# Mutating a minibinder against a Caudoviricetes protein

The target is the Rho termination factor-like N-terminal domain-containing protein from Caudoviricetes: MKSVLLKLTSAIVIAGSIAKAGEVVEVTELEAKNLLARGKGVLNDEQPADEVDLDLSKKTKDQLLEIADNLEIEGAAKMNKAQLIEAIEAADNGQEEETE

The starting design is a 73-residue minibinder: SMLMRRLKRISFYYRLLRVMAKYPQYERYYTREFIRRVLNTLVNYPGPLSDRDVEAVAMDMLEDFIAEKRAQQ

Predicted starting complex, target first:
Amino acid sequence: MKSVLLKLTSAIVIAGSIAKAGEVVEVTELEAKNLLARGKGVLNDEQPADEVDLDLSKKTKDQLLEIADNLEIEGAAKMNKAQLIEAIEAADNGQEEETE
Amino acid sequence: SMLMRRLKRISFYYRLLRVMAKYPQYERYYTREFIRRVLNTLVNYPGPLSDRDVEAVAMDMLEDFIAEKRAQQ
Repeated sequence: MKSVLLKLTSAIVIAGSIAKAGEVVEVTELEAKNLLARGKGVLNDEQPADEVDLDLSKKTKDQLLEIADNLEIEGAAKMNKAQLIEAIEAADNGQEEETE
Repeated sequence: SMLMRRLKRISFYYRLLRVMAKYPQYERYYTREFIRRVLNTLVNYPGPLSDRDVEAVAMDMLEDFIAEKRAQQ
């Protein structure tokens, strides 16, 4: 799922609920284009980390494979989701312990 | 409580009336259904809403309501 964070400049209704000016809301790309065109918000300074830090467990296997490919992880296509998450975290963090 | 919700709804109704008076060009869309939808949305919000917030919400919902009615024609 692709999402975009917008900082609202005007209160709007999203999914039946009010979001106020100054709030950062997570919306789809299509919703973001619509809101930007209507002048209801601006792109937030930070976008959600597509793949990296927070919730690898919430990403699909296809998204994890894309991340693994960017990190040059061999054999990623044969890994299950848990294996992909573990490999990505190890590669991304530079996981060498000093005590080795 | 039910009483607090009724008082809240009445307060928002008068505030919404002022917004609608500000934009009379849309009076044909200020139907009972539109007003009910806006009031329900305002009442369900758990925090305070400024007059600017009320106007912004009402106008955002009006845009969707107009689009809905045009799609029905």

The site centers on the target's hydrophobic strand residues Ile12, Val13 and Ile18. It also includes Ser10, Ala11 and Gly16 in loops, and three positively charged residues: Lys20 and Lys40 in loops, and Arg38 in a helix. The binder meets this surface with helix 2, helix 3 and the loop between them.

All structures and outcomes here are computed predictions, and none has been checked by experiment.

## E63K

Is E63K a good idea or a bad idea for binding?

Prediction: A bad idea; modelled binding drops.

In the starting design, Glu63 on binder helix 3 forms salt bridges with the target's Arg38 and Lys40. With lysine there, the binder cannot be placed reliably on the target. The likely cause is charge reversal, which turns attraction to these basic residues into repulsion. Glu63 stays.

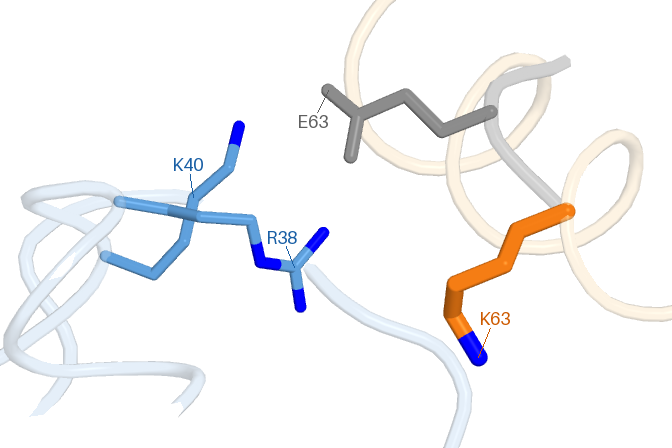
E63K is shown with the old side chain in gray, the new one in orange, and target residues Arg38 and Lys40 in blue. These views use one predicted model apiece and draw its polar contacts as dashes; some don't hold up in repeat predictions, and the text doesn't count them.

## D53W

True or false: D53W makes the design a weaker binder of the target.

Prediction: True, it is expected to become much weaker.

Asp53 on binder helix 3 rests against the target's Lys20 and forms a salt bridge with it. The tryptophan variant has no dependable bound structure. A bulky, neutral ring cannot replace the charge pairing and may also crowd its neighbors.

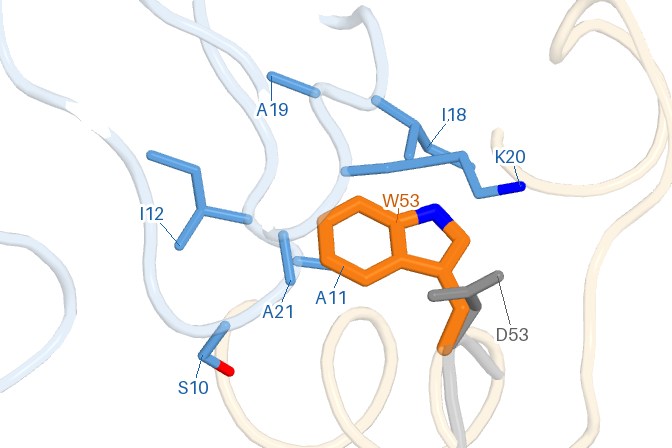
D53W is laid onto the earlier design's pose, near target residues including Ala11, Ile18 and Lys20.

## A56F

Could A56F give the binder a tighter hold on the target?

Prediction: No, the computed hold is looser.

The binder's small Ala56, on helix 3, touches the target's Ala11. Phenylalanine offers more hydrophobic surface, yet leaves the binding arrangement uncertain. A rigid ring probably fits poorly against this target loop.

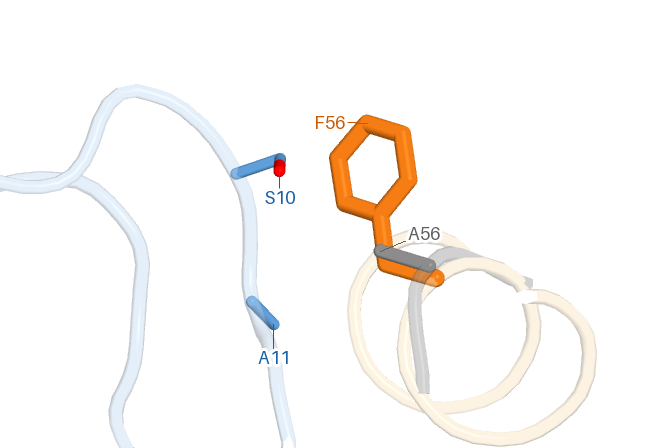
A56F appears beside target residues Ser10 and Ala11.

## T41M

Is T41M a good or a bad move for binding?

Prediction: Neither, really. Modelled binding holds steady.

Thr41 on binder helix 2 lies against the target's Val13 and Ile18. Methionine keeps both contacts and also reaches the target's Gly16. The cost of ordering its flexible side chain may cancel the benefit of that reach. The starting design remains the best design so far.

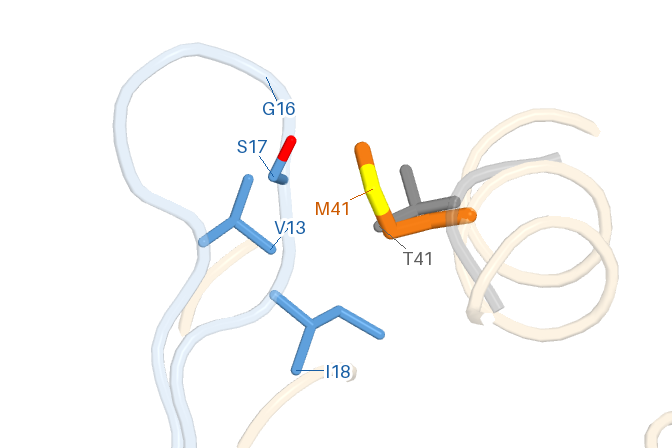
T41M is shown with target residues Val13, Gly16, Ser17 and Ile18.

## L49W

True or false: L49W weakens binding to the target.

Prediction: True, and the computed loss is large.

Leu49, in the binder's connecting loop, nestles against the target's Ile18 and Lys20. Tryptophan is also hydrophobic, but yields no convincing complex. This suggests that size and shape matter here, and that the ring is too large.

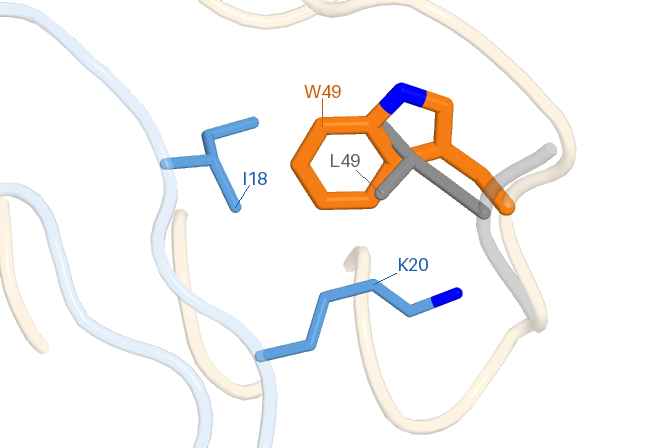
L49W is overlaid on the earlier design's pose, with target residues Ile18 and Lys20.

## L49N

Could L49N tighten the binder's grip?

Prediction: No, the expected grip is far looser.

Asparagine is close to leucine in size, but again no reliable placement emerges. Its polar amide is presumably a poor partner for the target's Ile18 and the hydrocarbon stem of Lys20. Together with L49W, this points to a need for both moderate size and hydrophobicity. The binder keeps Leu49.

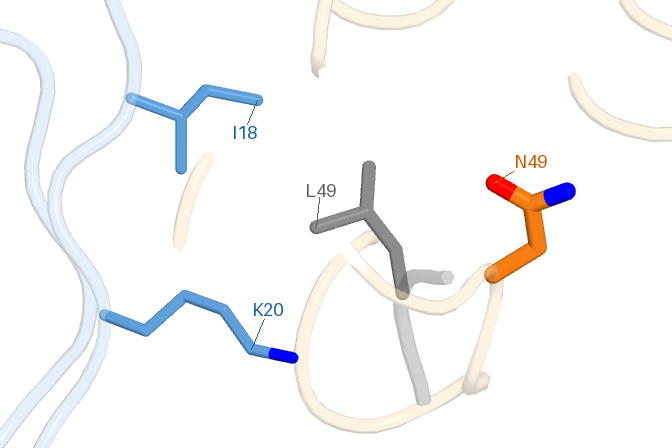
L49N is laid onto the earlier design's pose beside target residues Ile18 and Lys20.

## D53G+A56L

What about D53G+A56L: good idea or bad idea?

Prediction: A bad idea; computed affinity falls.

Glycine removes the binder side chain that pairs with the target's Lys20, and may loosen helix 3. Leucine adds bulk where alanine meets the target's Ala11. The variant's contacts are uncertain, and because the mutations arrive together, the loss cannot be assigned to either.

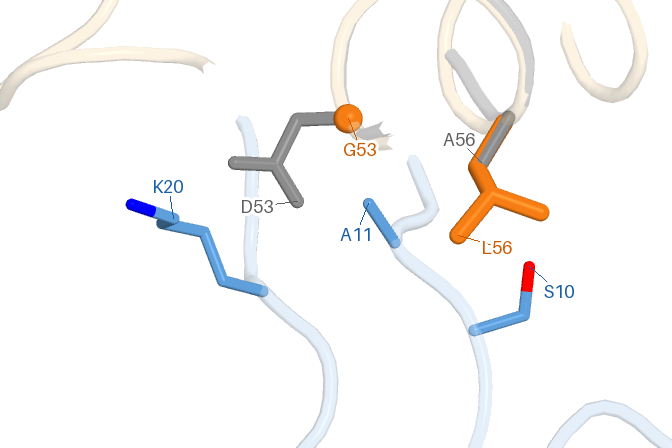
D53G+A56L is overlaid on the earlier design's pose, with target residues Ser10, Ala11 and Lys20.

## Y45H

True or false: Y45H makes for a weaker binder.

Prediction: False; modelled binding barely shifts.

Tyr45 in the binder's loop leans on the target's Ile18 and Lys20, while the smaller histidine meets only Ile18. The contact with Lys20 from this position therefore seems to contribute little. With no gain, the mutation is not carried forward.

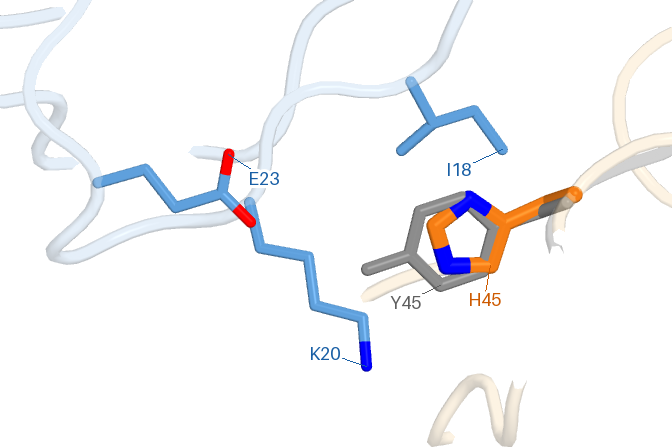
Y45H appears with target residues Ile18, Lys20 and Glu23.

## D53N

Could D53N give the binder a firmer hold?

Prediction: No, the modelled hold is much looser.

Asparagine nearly matches the shape of the binder's Asp53 but lacks its charge, and the variant finds no trustworthy position on the target. So large an effect from so small a change suggests that the salt bridge to the target's Lys20 is important.

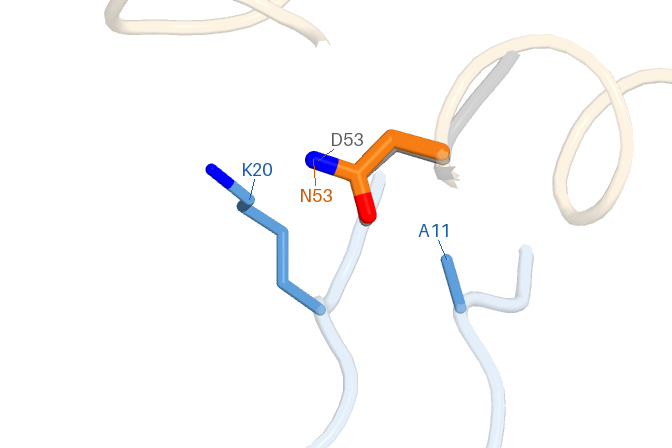
D53N is laid onto the earlier design's pose near target residues Ala11 and Lys20.

## D53Q

Is D53Q good or bad for binding?

Prediction: Bad; expected binding declines.

Glutamine is longer than aspartate and neutral, so it too gives up the salt bridge to the target's Lys20. The loss is smaller than with asparagine, but without a reliable complex the contacts cannot say why. The starting design is still the best design so far.

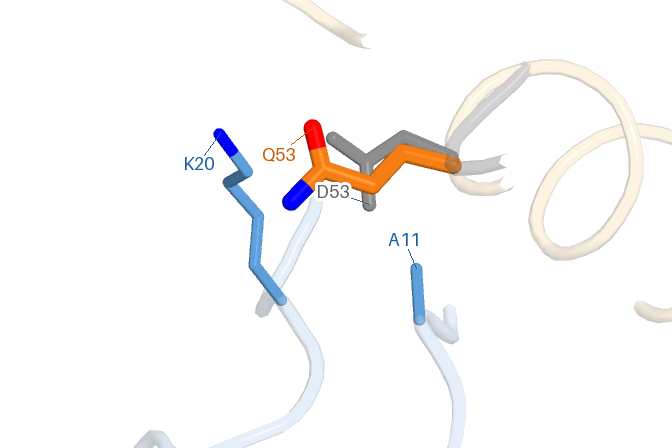
D53Q is overlaid on the earlier design's pose, with target residues Ala11 and Lys20.

## A56E

True or false: A56E makes the design a weaker binder.

Prediction: False, it is expected to become a much stronger one.

Where the binder's Ala56 touches only the target's Ala11, glutamate lies against both Ser10 and Ala11 and hydrogen-bonds to the Ala11 backbone. Its flexible stem and carboxylate tip probably suit the loop's exposed backbone, to which phenylalanine and leucine side chains can offer no such bond. This variant becomes the best design so far.

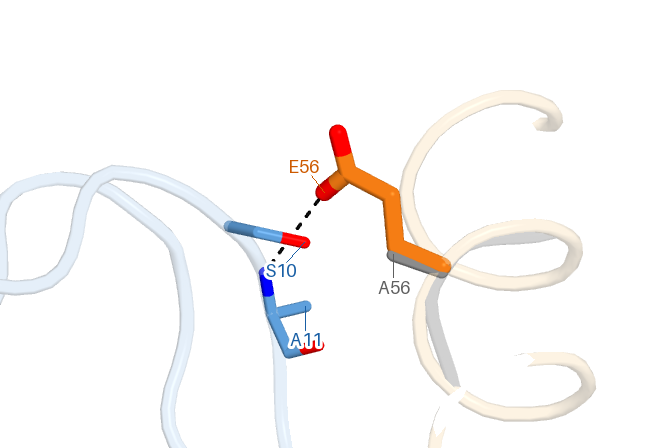
A56E is shown beside target residues Ser10 and Ala11.

## T41I

Could T41I, added to A56E, give a tighter hold?

Prediction: Yes, the computed hold is tighter.

Isoleucine retains threonine's contacts with the target's Val13 and Ile18 and adds Gly16. Methionine reaches the same residues without a gain, so these contacts alone do not explain the result. A branched, less flexible hydrophobic side chain may fit more snugly, although the two variants also differ at binder position 56. The best design so far now carries T41I+A56E.

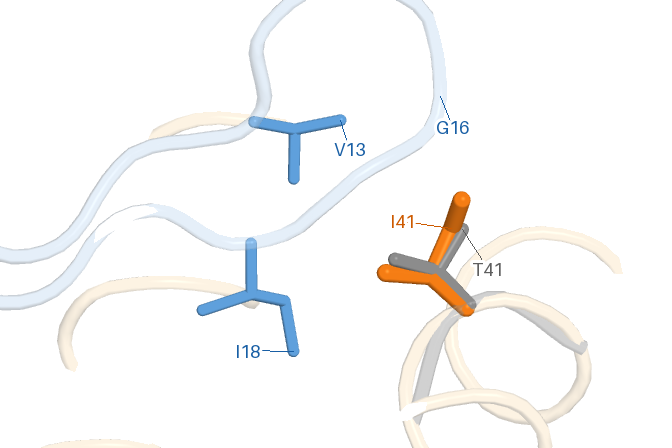
T41I appears with target residues Val13, Gly16 and Ile18.

## R52K

How about R52K: good idea or bad idea?

Prediction: Neither. Expected binding stays about level.

Arg52 on binder helix 3 only grazes the target's Thr9 and Ala21, and lysine makes no consistent contact. A swap that preserves charge at the rim of the interface probably has little to disturb. Arg52 stays.

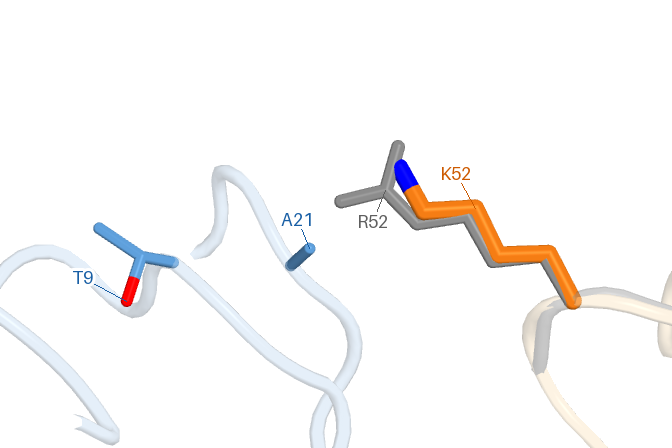
R52K is shown with target residues Thr9 and Ala21.

## M61W

True or false: M61W weakens the binder's affinity.

Prediction: True, modelled affinity falls sharply.

Met61 on binder helix 3 sits against the target's Val13. Tryptophan still touches Val13, but the binder's Ile41 loses its contact with the target's Gly16. The larger ring may shift the neighboring hydrophobic surfaces out of their close fit. Met61 is retained.

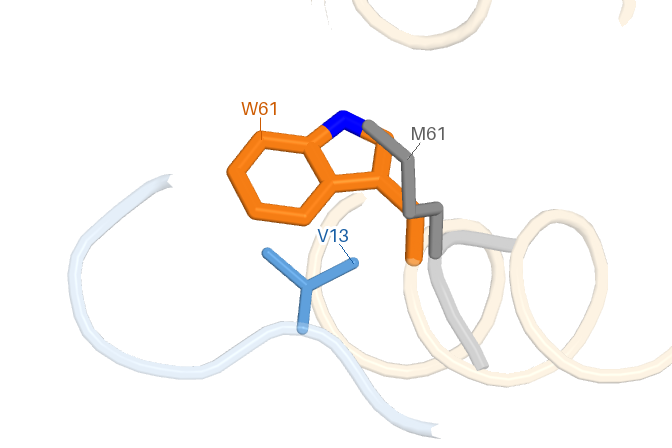
M61W appears beside target residue Val13.

## I41V+L42P

Could I41V+L42P tighten the hold on the target?

Prediction: No, the expected hold is far looser.

Valine at binder position 41 keeps the target's Ile18 but loses Val13 and Gly16. Next door, Leu42 only brushes Ile18, whereas proline meets the target's Gly16 and Ser17. The binder's Val57 also gains a contact with the target's Ala11.

New contacts need not mean a better fit. Proline may distort helix 2, and valine covers less of the hydrophobic patch, but their effects cannot be separated here. Neither mutation is kept.

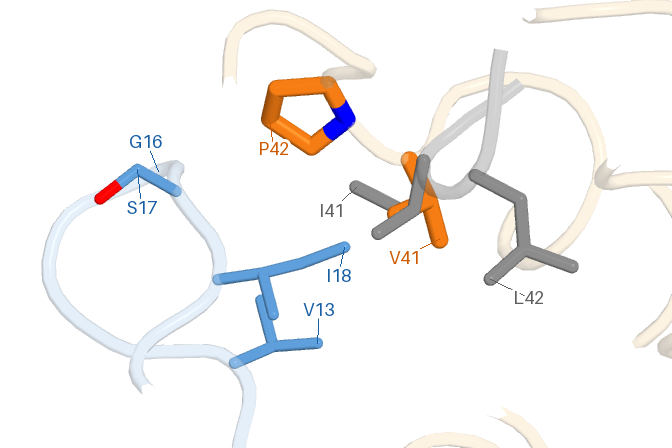
I41V+L42P is shown with target residues Val13, Gly16, Ser17 and Ile18.

## E56T

Is E56T a good or a bad idea for binding?

Prediction: A bad idea; computed binding drops steeply.

With threonine at binder position 56, the complex is no longer well defined. Threonine can form hydrogen bonds, but it is probably too short to reproduce glutamate's reach to the target's Ser10 and the Ala11 backbone. It also lacks the charge and is less suited to a helix. Glu56 stays.

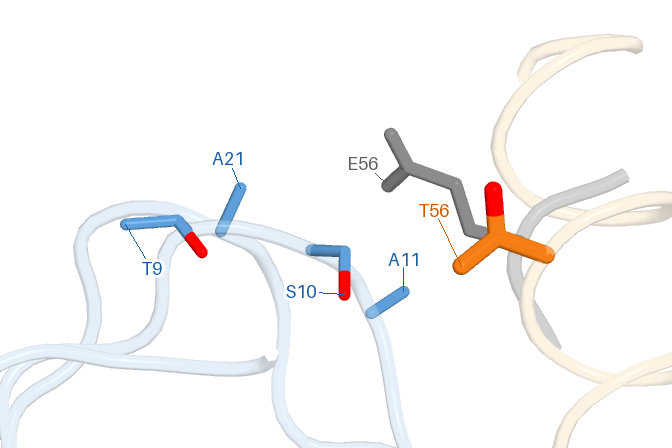
E56T appears with target residues Thr9, Ser10, Ala11 and Ala21.

## D53E+D64Q

True or false: D53E+D64Q makes the design a weaker binder.

Prediction: False, it is expected to become a stronger one.

Like aspartate, the binder's Glu53 rests against the target's Lys20 and forms a salt bridge with it. Farther along helix 3, Asp64 skims the target's Arg38, while Gln64 lightly touches both Val13 and Arg38.

Glutamate's extra length may improve the salt bridge geometry, and both new residues generally favor helices more than aspartate does. The contacts change too little to explain the gain, and neither mutation can be credited alone. Both are carried forward.

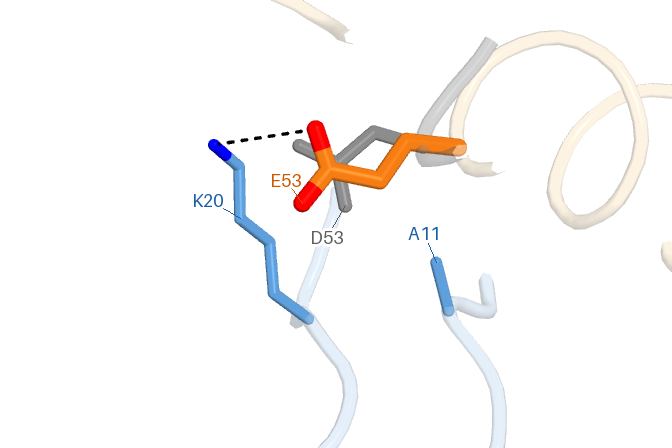
D53E is shown with target residues Ala11 and Lys20.

## T41I+D53E+A56E+D64Q

The best design overall combines these four mutations. Its interface is modelled with confidence, and it is predicted to bind far better than the starting design.

Its sequence is: SMLMRRLKRISFYYRLLRVMAKYPQYERYYTREFIRRVLNILVNYPGPLSDREVEEVAMDMLEQFIAEKRAQQ

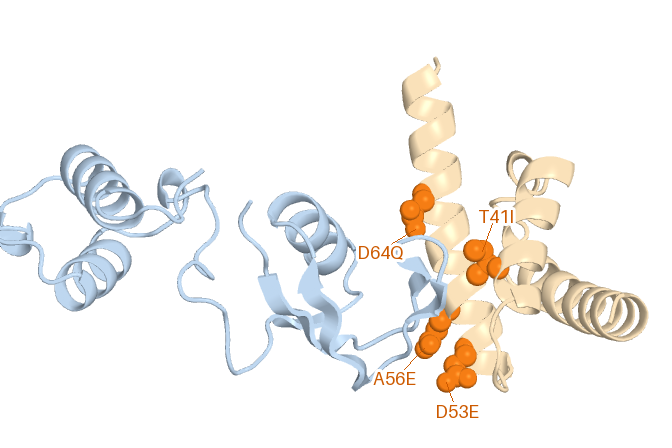
The whole final complex shows the target in pale blue, the binder in pale orange, and the side chains changed by T41I+D53E+A56E+D64Q as orange spheres.

## What this target wants from a binder

The predictions favor an acidic face on binder helix 3. Glu53 pairs with the target's Lys20, and Glu63 with its Arg38 and Lys40. Glu56, the source of the largest predicted gain, reaches the backbone of the target's Ala11. The binder's Asp60, which is never varied, touches the target's Ile12, hydrogen-bonds to the Val13 backbone and pairs with Arg38.

They also favor medium-sized hydrophobic side chains over the target's Val13 and Ile18, supplied by the binder's Ile41, Leu49, Met61 and the unvaried Val57. In the binder's loop, the Pro48 backbone hydrogen-bonds to the target's Lys20. There is some latitude at binder position 45, which accepts histidine, and at 52, which accepts lysine. Gln64 is peripheral and is supported only in combination with Glu53.

In the binder, the predictions argue against removing the negative charge at 53 or reversing it at 63, against large aromatic rings at 49, 53, 56 or 61, and against short polar replacements for Leu49 or Glu56. They also disfavor shortening Ile41 while placing a proline beside it in helix 2.